# Mutations in a minibinder designed against (4S)-4-hydroxy-5-phosphonooxypentane-2,3-dione isomerase

The target is (4S)-4-hydroxy-5-phosphonooxypentane-2,3-dione isomerase from Pseudomonadota.

Target sequence: MPNLVLVVNVTVNPEHTEALKPAMLENAANSVKEDGCLQFDVIQSQDDENTFLFYEVYIDADALASHRETPHFLKYWNMMQELGDGVKRTAQLHDLIS

Starting binder sequence: SVLAGMSPEERERFRAEAERRREEMMMMYMMEFMMEAMMFLMENGESLSEEELMEGIEEMRKEKLKEYLVQY

In silico complex, binder last:
């Protein structure tokens, strides 16, 4: 079974970006310490500083599910939920074929 | 910051409710998987090997889990 890739697109209203960005970075830094998380990059758009892409690689679906129960993910996720329409997020799963 | 707009009690209640919703959604997807697995076993239990049945069920579990994981 190939590793799983989660590609996340996040657009943040400008008034929230500086508050949310540290949580994005803290989540990424702790996620790569998880046995099942192979990569977690936080990418900020050069054209729009309020637009981000997360490139996340997990060994399998169970690893991604475990990630979603961690304190670092939940801290970030709860901040996202509190912002409501102040942040827009989409996510798609892919197979890593290389 | 939106976090500064909530009292500590409001943030805790919001977090607890969000956790409950996630658990309910996971339960829903697991129930759907279990129903699909039961139907698969009833349809194929006499025609497939034990190994083929176990592989089919594991594939169904993983596919349903992926459906749940893209919801958030």
């Amino acid at each position: 079974m190939p590793n799983l890739v989660l590609v996340v697109n996040v657009t943040v209203n400008p008034e929230h970006t500086e508050a949310l960005k540290p949580a994005m970075l803290e989540n990424a830094a702790n996620s790569v310490k998880e046995d099942g998380c192979l990569q977690f990059d936080v990418i900020q758009s050069q054209d729009d500083e309020n637009t981000f892409l997360f490139y996340e690689v997990y060994i399998d679906a169970d690893a991604l599910a475990s990630h979603r129960e961690t304190p670092h993910f939940l801290k970030y996720w709860n901040m996202m939920q509190e912002l409501g329409d102040g942040v827009k997020r989409t996510a798609q799963l892919h197979d890593l074929i290389s | 910051s939106v976090l500064a707009g909530m009292s500590p009690e409001e943030r805790e209640r919001f977090r607890a409710e969000a956790e409950r919703r996630r658990e309910e959604m996971m339960m829903m997807y697991m129930m759907e998987f279990m129903m699909e697995a039961m139907m698969f076993l009833m349809e194929n239990g006499e025609s497939l090997s034990e190994e083929e049945l176990m592989e089919g069920i594991e594939e169904m579990r993983k596919e349903k889990l992926k459906e749940y994981l893209v919801q958030y």

All structures and effects on binding here are computed predictions, not measurements.

## L69W

The L69W variant is predicted to be a worse binder than the parent, meaning the best design so far, here the starting sequence. In the binder's second helix, L69 rests against target A61, L64 and A65 and makes a backbone hydrogen bond to target R68. With tryptophan, the binder cannot be placed reliably, perhaps because the large ring crowds the target helix. L69 stays.

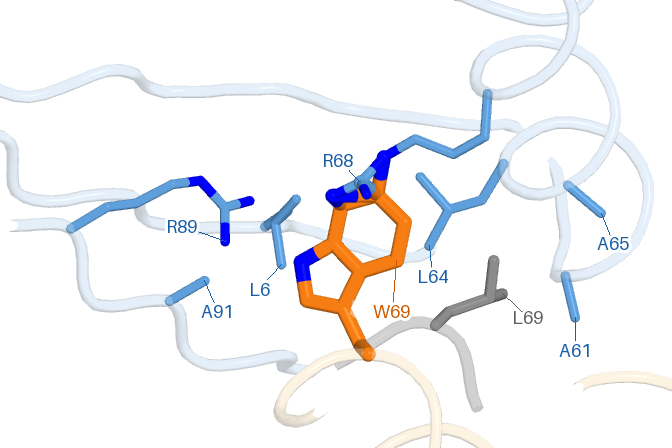
L69W near target A61, L64, A65 and R68, with the old side chain gray, the new one orange and target residues blue. The close-ups each come from a single predicted structure, whose polar contacts are dashed; the text follows the consensus of the predictions, so the two can differ.

## L69V and Y72L

Together, L69V and Y72L are predicted to destabilize the complex. In the parent, the binder's terminal Y72 lies against target R68, F73 and W77, with backbone hydrogen bonds to R68 and R89. The variant has no dependable bound arrangement. Both mutations shrink a contacting side chain and may cost buried surface, but this pair alone cannot separate their effects. Neither is kept.

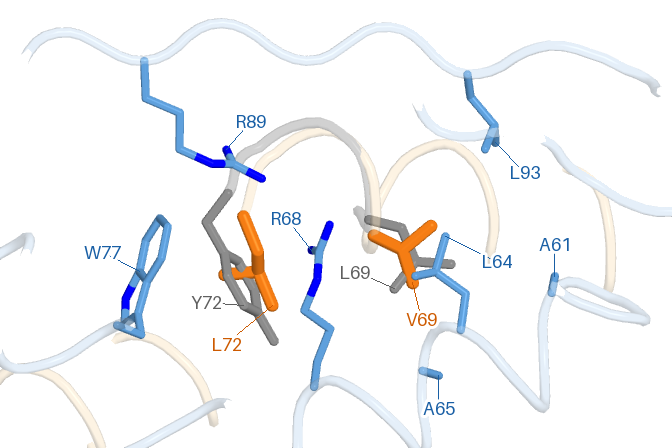
L69V and Y72L with target A61, L64, A65, R68 and W77.

## R22I

Judged against the parent, R22I confers no clear change in predicted binding. R22, in the binder's first helix, only grazes target L74 and W77. Isoleucine also brushes target R68 and F73, but all these contacts are marginal and presumably contribute little. The parent stands.

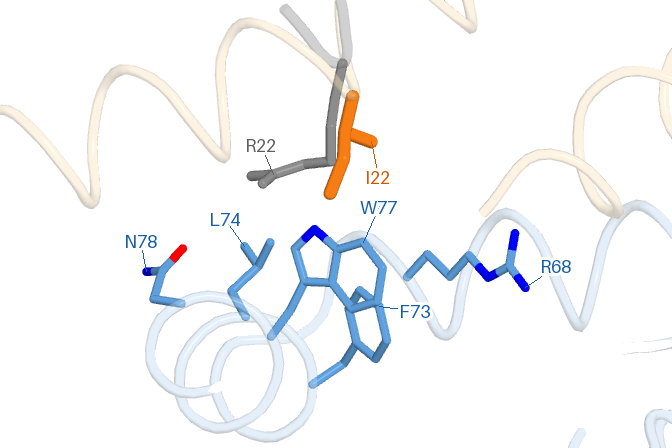
R22I with target R68, F73, L74 and W77.

## R22Y

With R22Y, predicted target engagement is reduced relative to the parent. The arginine's light contacts give way to an uncertain placement of the whole binder. Since isoleucine is tolerated, losing the charge is unlikely to be the cause; the rigid aromatic ring may fit poorly. R22 remains.

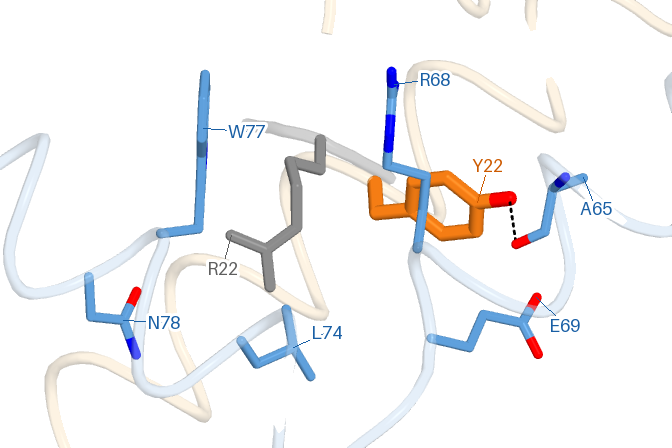
R22Y with target R68, E69, L74 and W77.

## L3N and R61K

If L3N and R61K are applied, binding is expected to go down. In the parent, binder L3 touches target E82 from the N-terminal loop, and binder R61 forms a salt bridge with target D62. The variant's contacts cannot be read with confidence. Asparagine removes nonpolar surface, while lysine keeps the charge but changes its reach and hydrogen-bond geometry. Either could matter, and both are dropped.

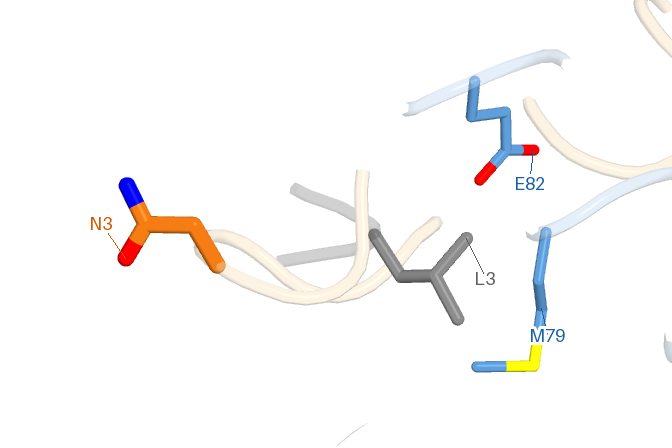
L3N near target M79 and E82, with the variant laid onto the parent's pose.

## V2F

The V2F variant is modelled to be about as good a binder as the parent. Neither side chain at this loop position makes a lasting contact with the target, so the added hydrophobic surface apparently finds no partner. V2 is retained.

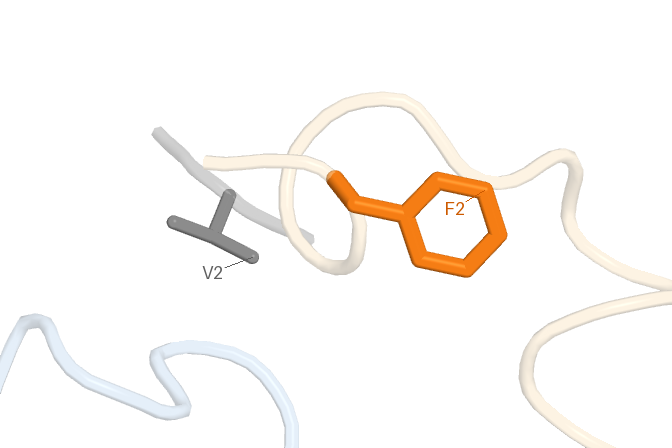
V2F, with the parent laid onto the new pose and no target residue close enough to draw.

## L65Y

The predicted outcome of L65Y is a less stable complex. Binder L65 sits one helical turn from L69, against target A61, D62 and A65. Tyrosine leaves the binding mode unresolved. Small alanines let helices approach closely, which may leave little room for a phenol ring. The mutation is discarded.

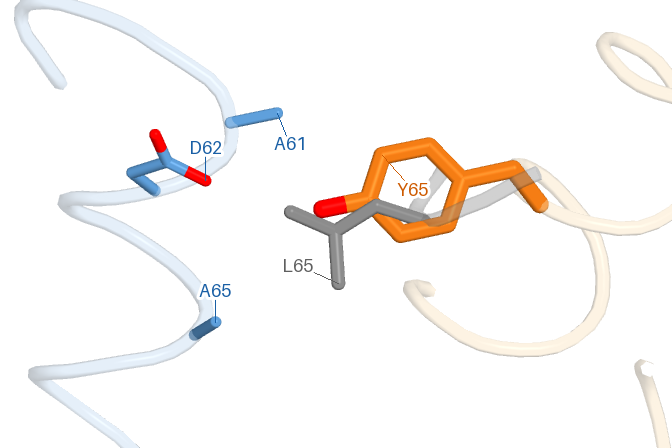
L65Y with target A61, D62 and A65.

## A18L

Compared with the parent, A18L confers improved predicted binding. A18, in the binder's first helix, has no consistent target contact, whereas leucine reaches target Q81. Glutamine has a polar tip, but its methylene groups offer nonpolar surface, and the longer side chain plausibly fills a gap beside them. This variant becomes the parent.

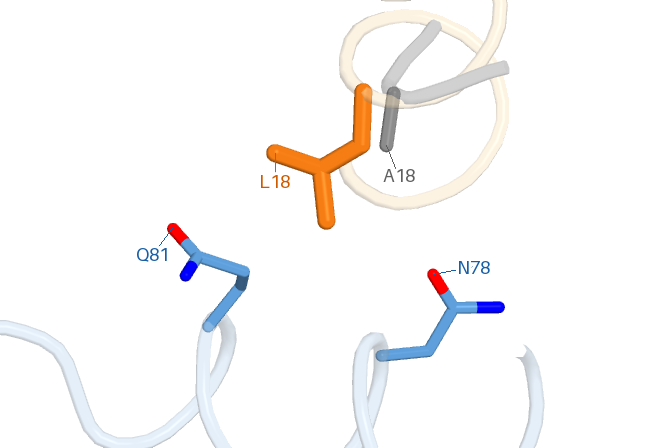
A18L with target N78 and Q81.

## L69F

L69F sharply reduces predicted target engagement. The leucine's fit against target A61, L64 and A65 is replaced by no trustworthy arrangement at all. Phenylalanine and tryptophan both fare poorly, suggesting that shape matters here beyond hydrophobicity. L69 is kept.

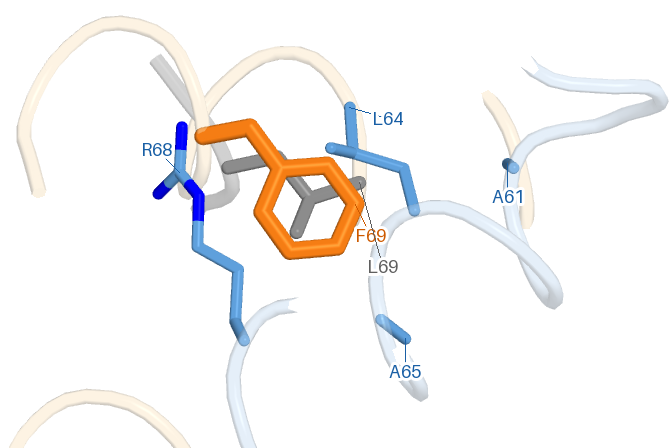
L69F with target A61, L64, A65 and R68.

## Y72L

If Y72L is applied alone, binding is expected to stay flat. Leucine loses the tyrosine's contact with target F73 but preserves those with R68 and W77, along with the backbone hydrogen bond to R89. Elsewhere, binder R11 gains a salt bridge with target E82. This tolerance points to L69V as the likelier liability in the earlier pair, although the parent now carries A18L. Y72L is not adopted.

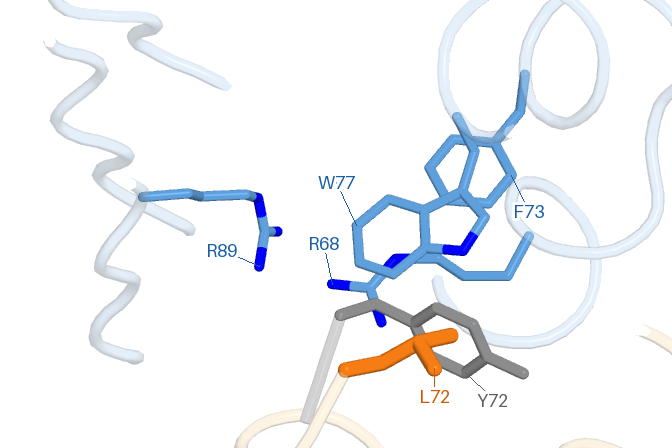
Y72L with target R68, F73, W77 and R89.

## L65M

The L65M variant is predicted to bind less well than the parent. Leucine covers target A61, D62 and A65, while methionine yields no reliable placement. Bulk alone cannot explain both this result and L65Y, since methionine is close to leucine in size. The compact, branched shape may be what suits this surface. L65 stays.

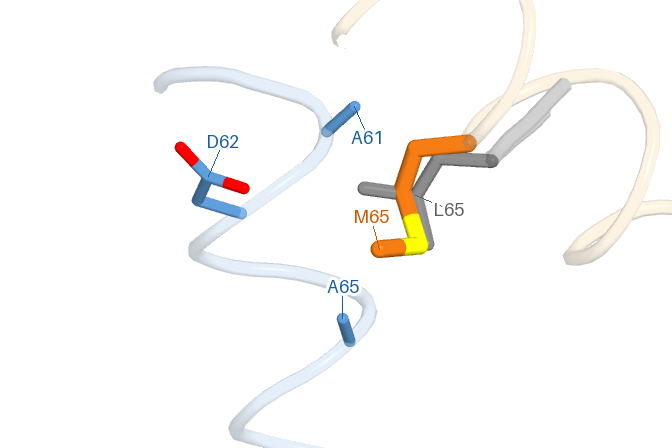
L65M with target A61, D62 and A65.

## Q71E

Q71E leaves the predicted stability of the complex essentially unchanged. At the end of the binder's second helix, neither glutamine nor glutamate engages the target consistently, so the new charge seems to have little to act on. Q71 remains.

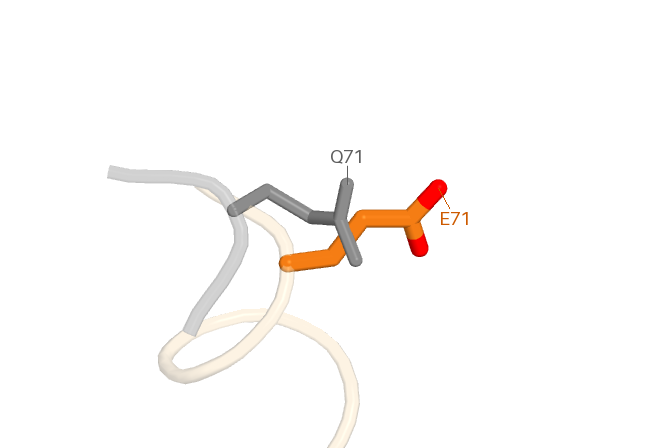
Q71E, with no target residue near enough to be drawn.

## V70A and Y72F

Judged against the parent, V70A with Y72F confers improved predicted binding. Binder V70 leans on target L93, which alanine only skims, and binder K66 loses its own contact with L93. Binder F72 keeps target R68 and W77, loses F73, and makes backbone hydrogen bonds to both R68 and R89, where the parent has only the latter.

With several contacts lost, the gain is not readily explained. The binder's end may settle more comfortably, but neither mutation can be credited alone. Both are carried forward.

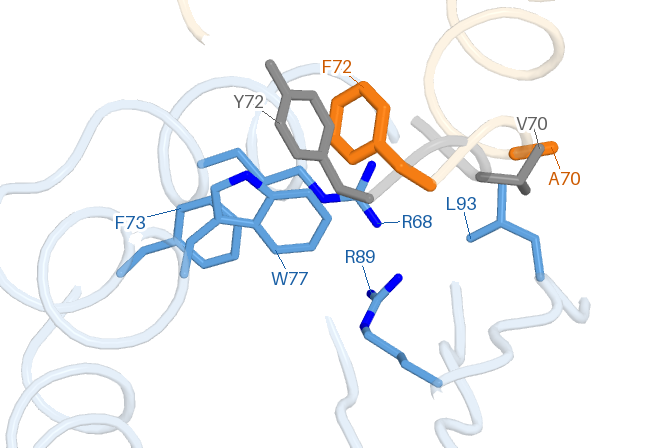
V70A and Y72F with target R68, F73, W77, R89 and L93.

## K62Y

With K62Y, predicted target engagement improves. K62, in the binder's second helix, contacts only target M1. Tyrosine keeps that contact, extends over target D60 and A61, and hydrogen bonds to the backbone of A61. It probably helps in two ways, with the ring supplying a broad surface and the hydroxyl a polar anchor. This variant is the new parent.

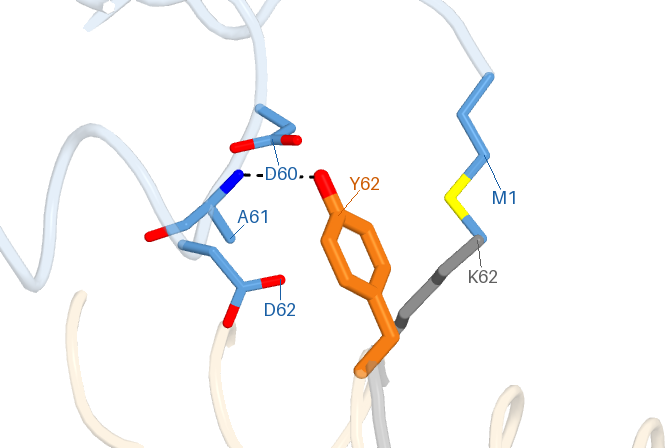
K62Y with target M1, D60, A61 and D62.

## L65F

If L65F is introduced, binding is expected to fall steeply. In this parent, binder L65 meets target A61 and D62; phenylalanine meets A61 and A65. The salt bridge from binder R61 to target D62 disappears, as does the contact of binder Y62 with target D60. Binder K66 gains a contact with target L4 and a salt bridge with target D95, apparently without compensating. The ring seems to shift the helix, disturbing its neighbours. L65 is retained.

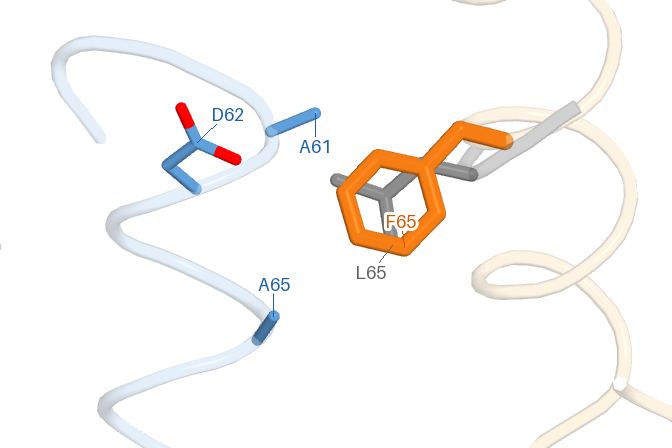
L65F with target A61, D62 and A65.

## F72I

The F72I variant is predicted to bind about as well as the parent. Isoleucine still lies against target R68 and W77, while the backbone hydrogen bond moves from target R68 to R89. Binder L3 also picks up target L83. As with Y72L, an aromatic ring appears dispensable at the terminus. With no clear gain, F72 stays.

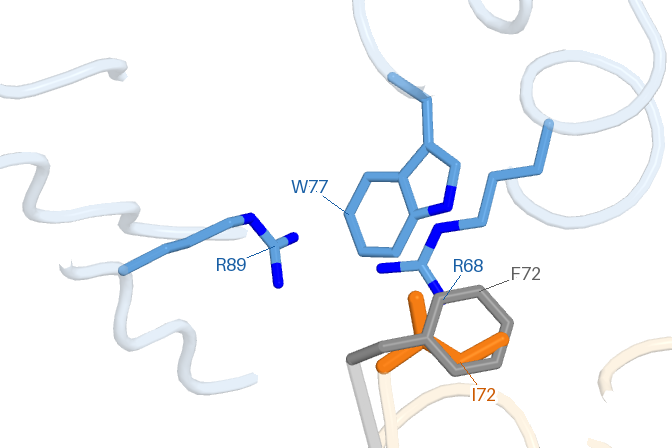
F72I with target R68, W77 and R89.

## R15Y and M26K

R15Y and M26K, both in the binder's first helix, are together predicted to stabilize the complex. Y15 preserves the arginine's contacts with target N78 and E82, exchanging a salt bridge with E82 for a hydrogen bond. M26 has no regular target partner, whereas K26 forms a salt bridge with target E69. Binder L3 also gains target M79 and L83, although binder E23 now lies near the like-charged target E69.

The new interactions plausibly outweigh that repulsion, but each mutation's share is unknown. Both are kept.

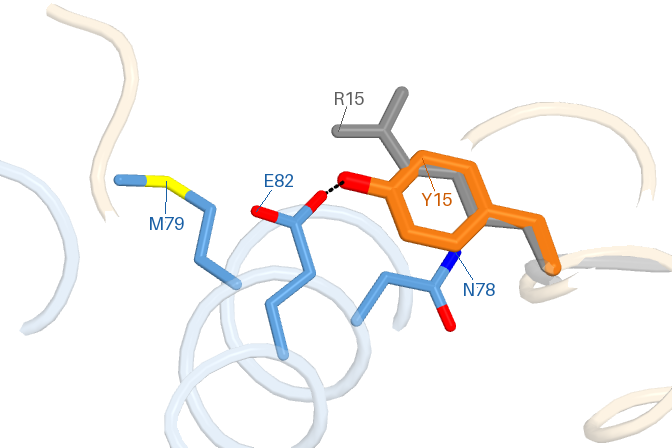
R15Y with target N78, M79 and E82.

## The final design and what the target wants

The best design overall carries R15Y, A18L, M26K, K62Y, V70A and Y72F. It is predicted to bind far better than the start, with a confidently modelled interface.

Final binder sequence: SVLAGMSPEERERFYAELERRREEMKMMYMMEFMMEAMMFLMENGESLSEEELMEGIEEMRYEKLKEYLAQF

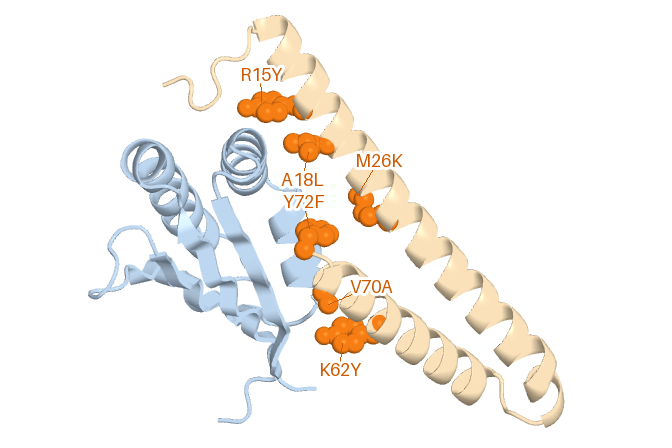
The whole final complex, with the target pale blue, the binder pale orange and side chains that differ from the start as orange spheres.

The predictions favor leucines at binder positions 65 and 69, against the target helix bearing A61, D62, L64 and A65. Beside them, they favor a tyrosine at 62 that can hydrogen bond to the target backbone, with binder R61 retained opposite target D62. Position 72 accepts aromatic or branched hydrophobic side chains against target R68 and W77, and phenylalanine there is favored together with alanine at 70.

On the binder's first helix, the predictions favor leucine over alanine at 18, reaching target N78 and Q81. They also favor the combination of tyrosine at 15, by target E82, and lysine at 26, by target E69. Binder F14 covers target Q81 and E82, binder R11 pairs with that glutamate, and binder L3 meets the nonpolar target patch of A19, M79 and L83.

The changes to avoid, by these predictions, are chiefly aromatic rings at 65 or 69, along with methionine at 65, tyrosine at 22, and the pairs L69V with Y72L and L3N with R61K. The mutations at 2 and 71, which stay clear of the target, offer no predicted benefit.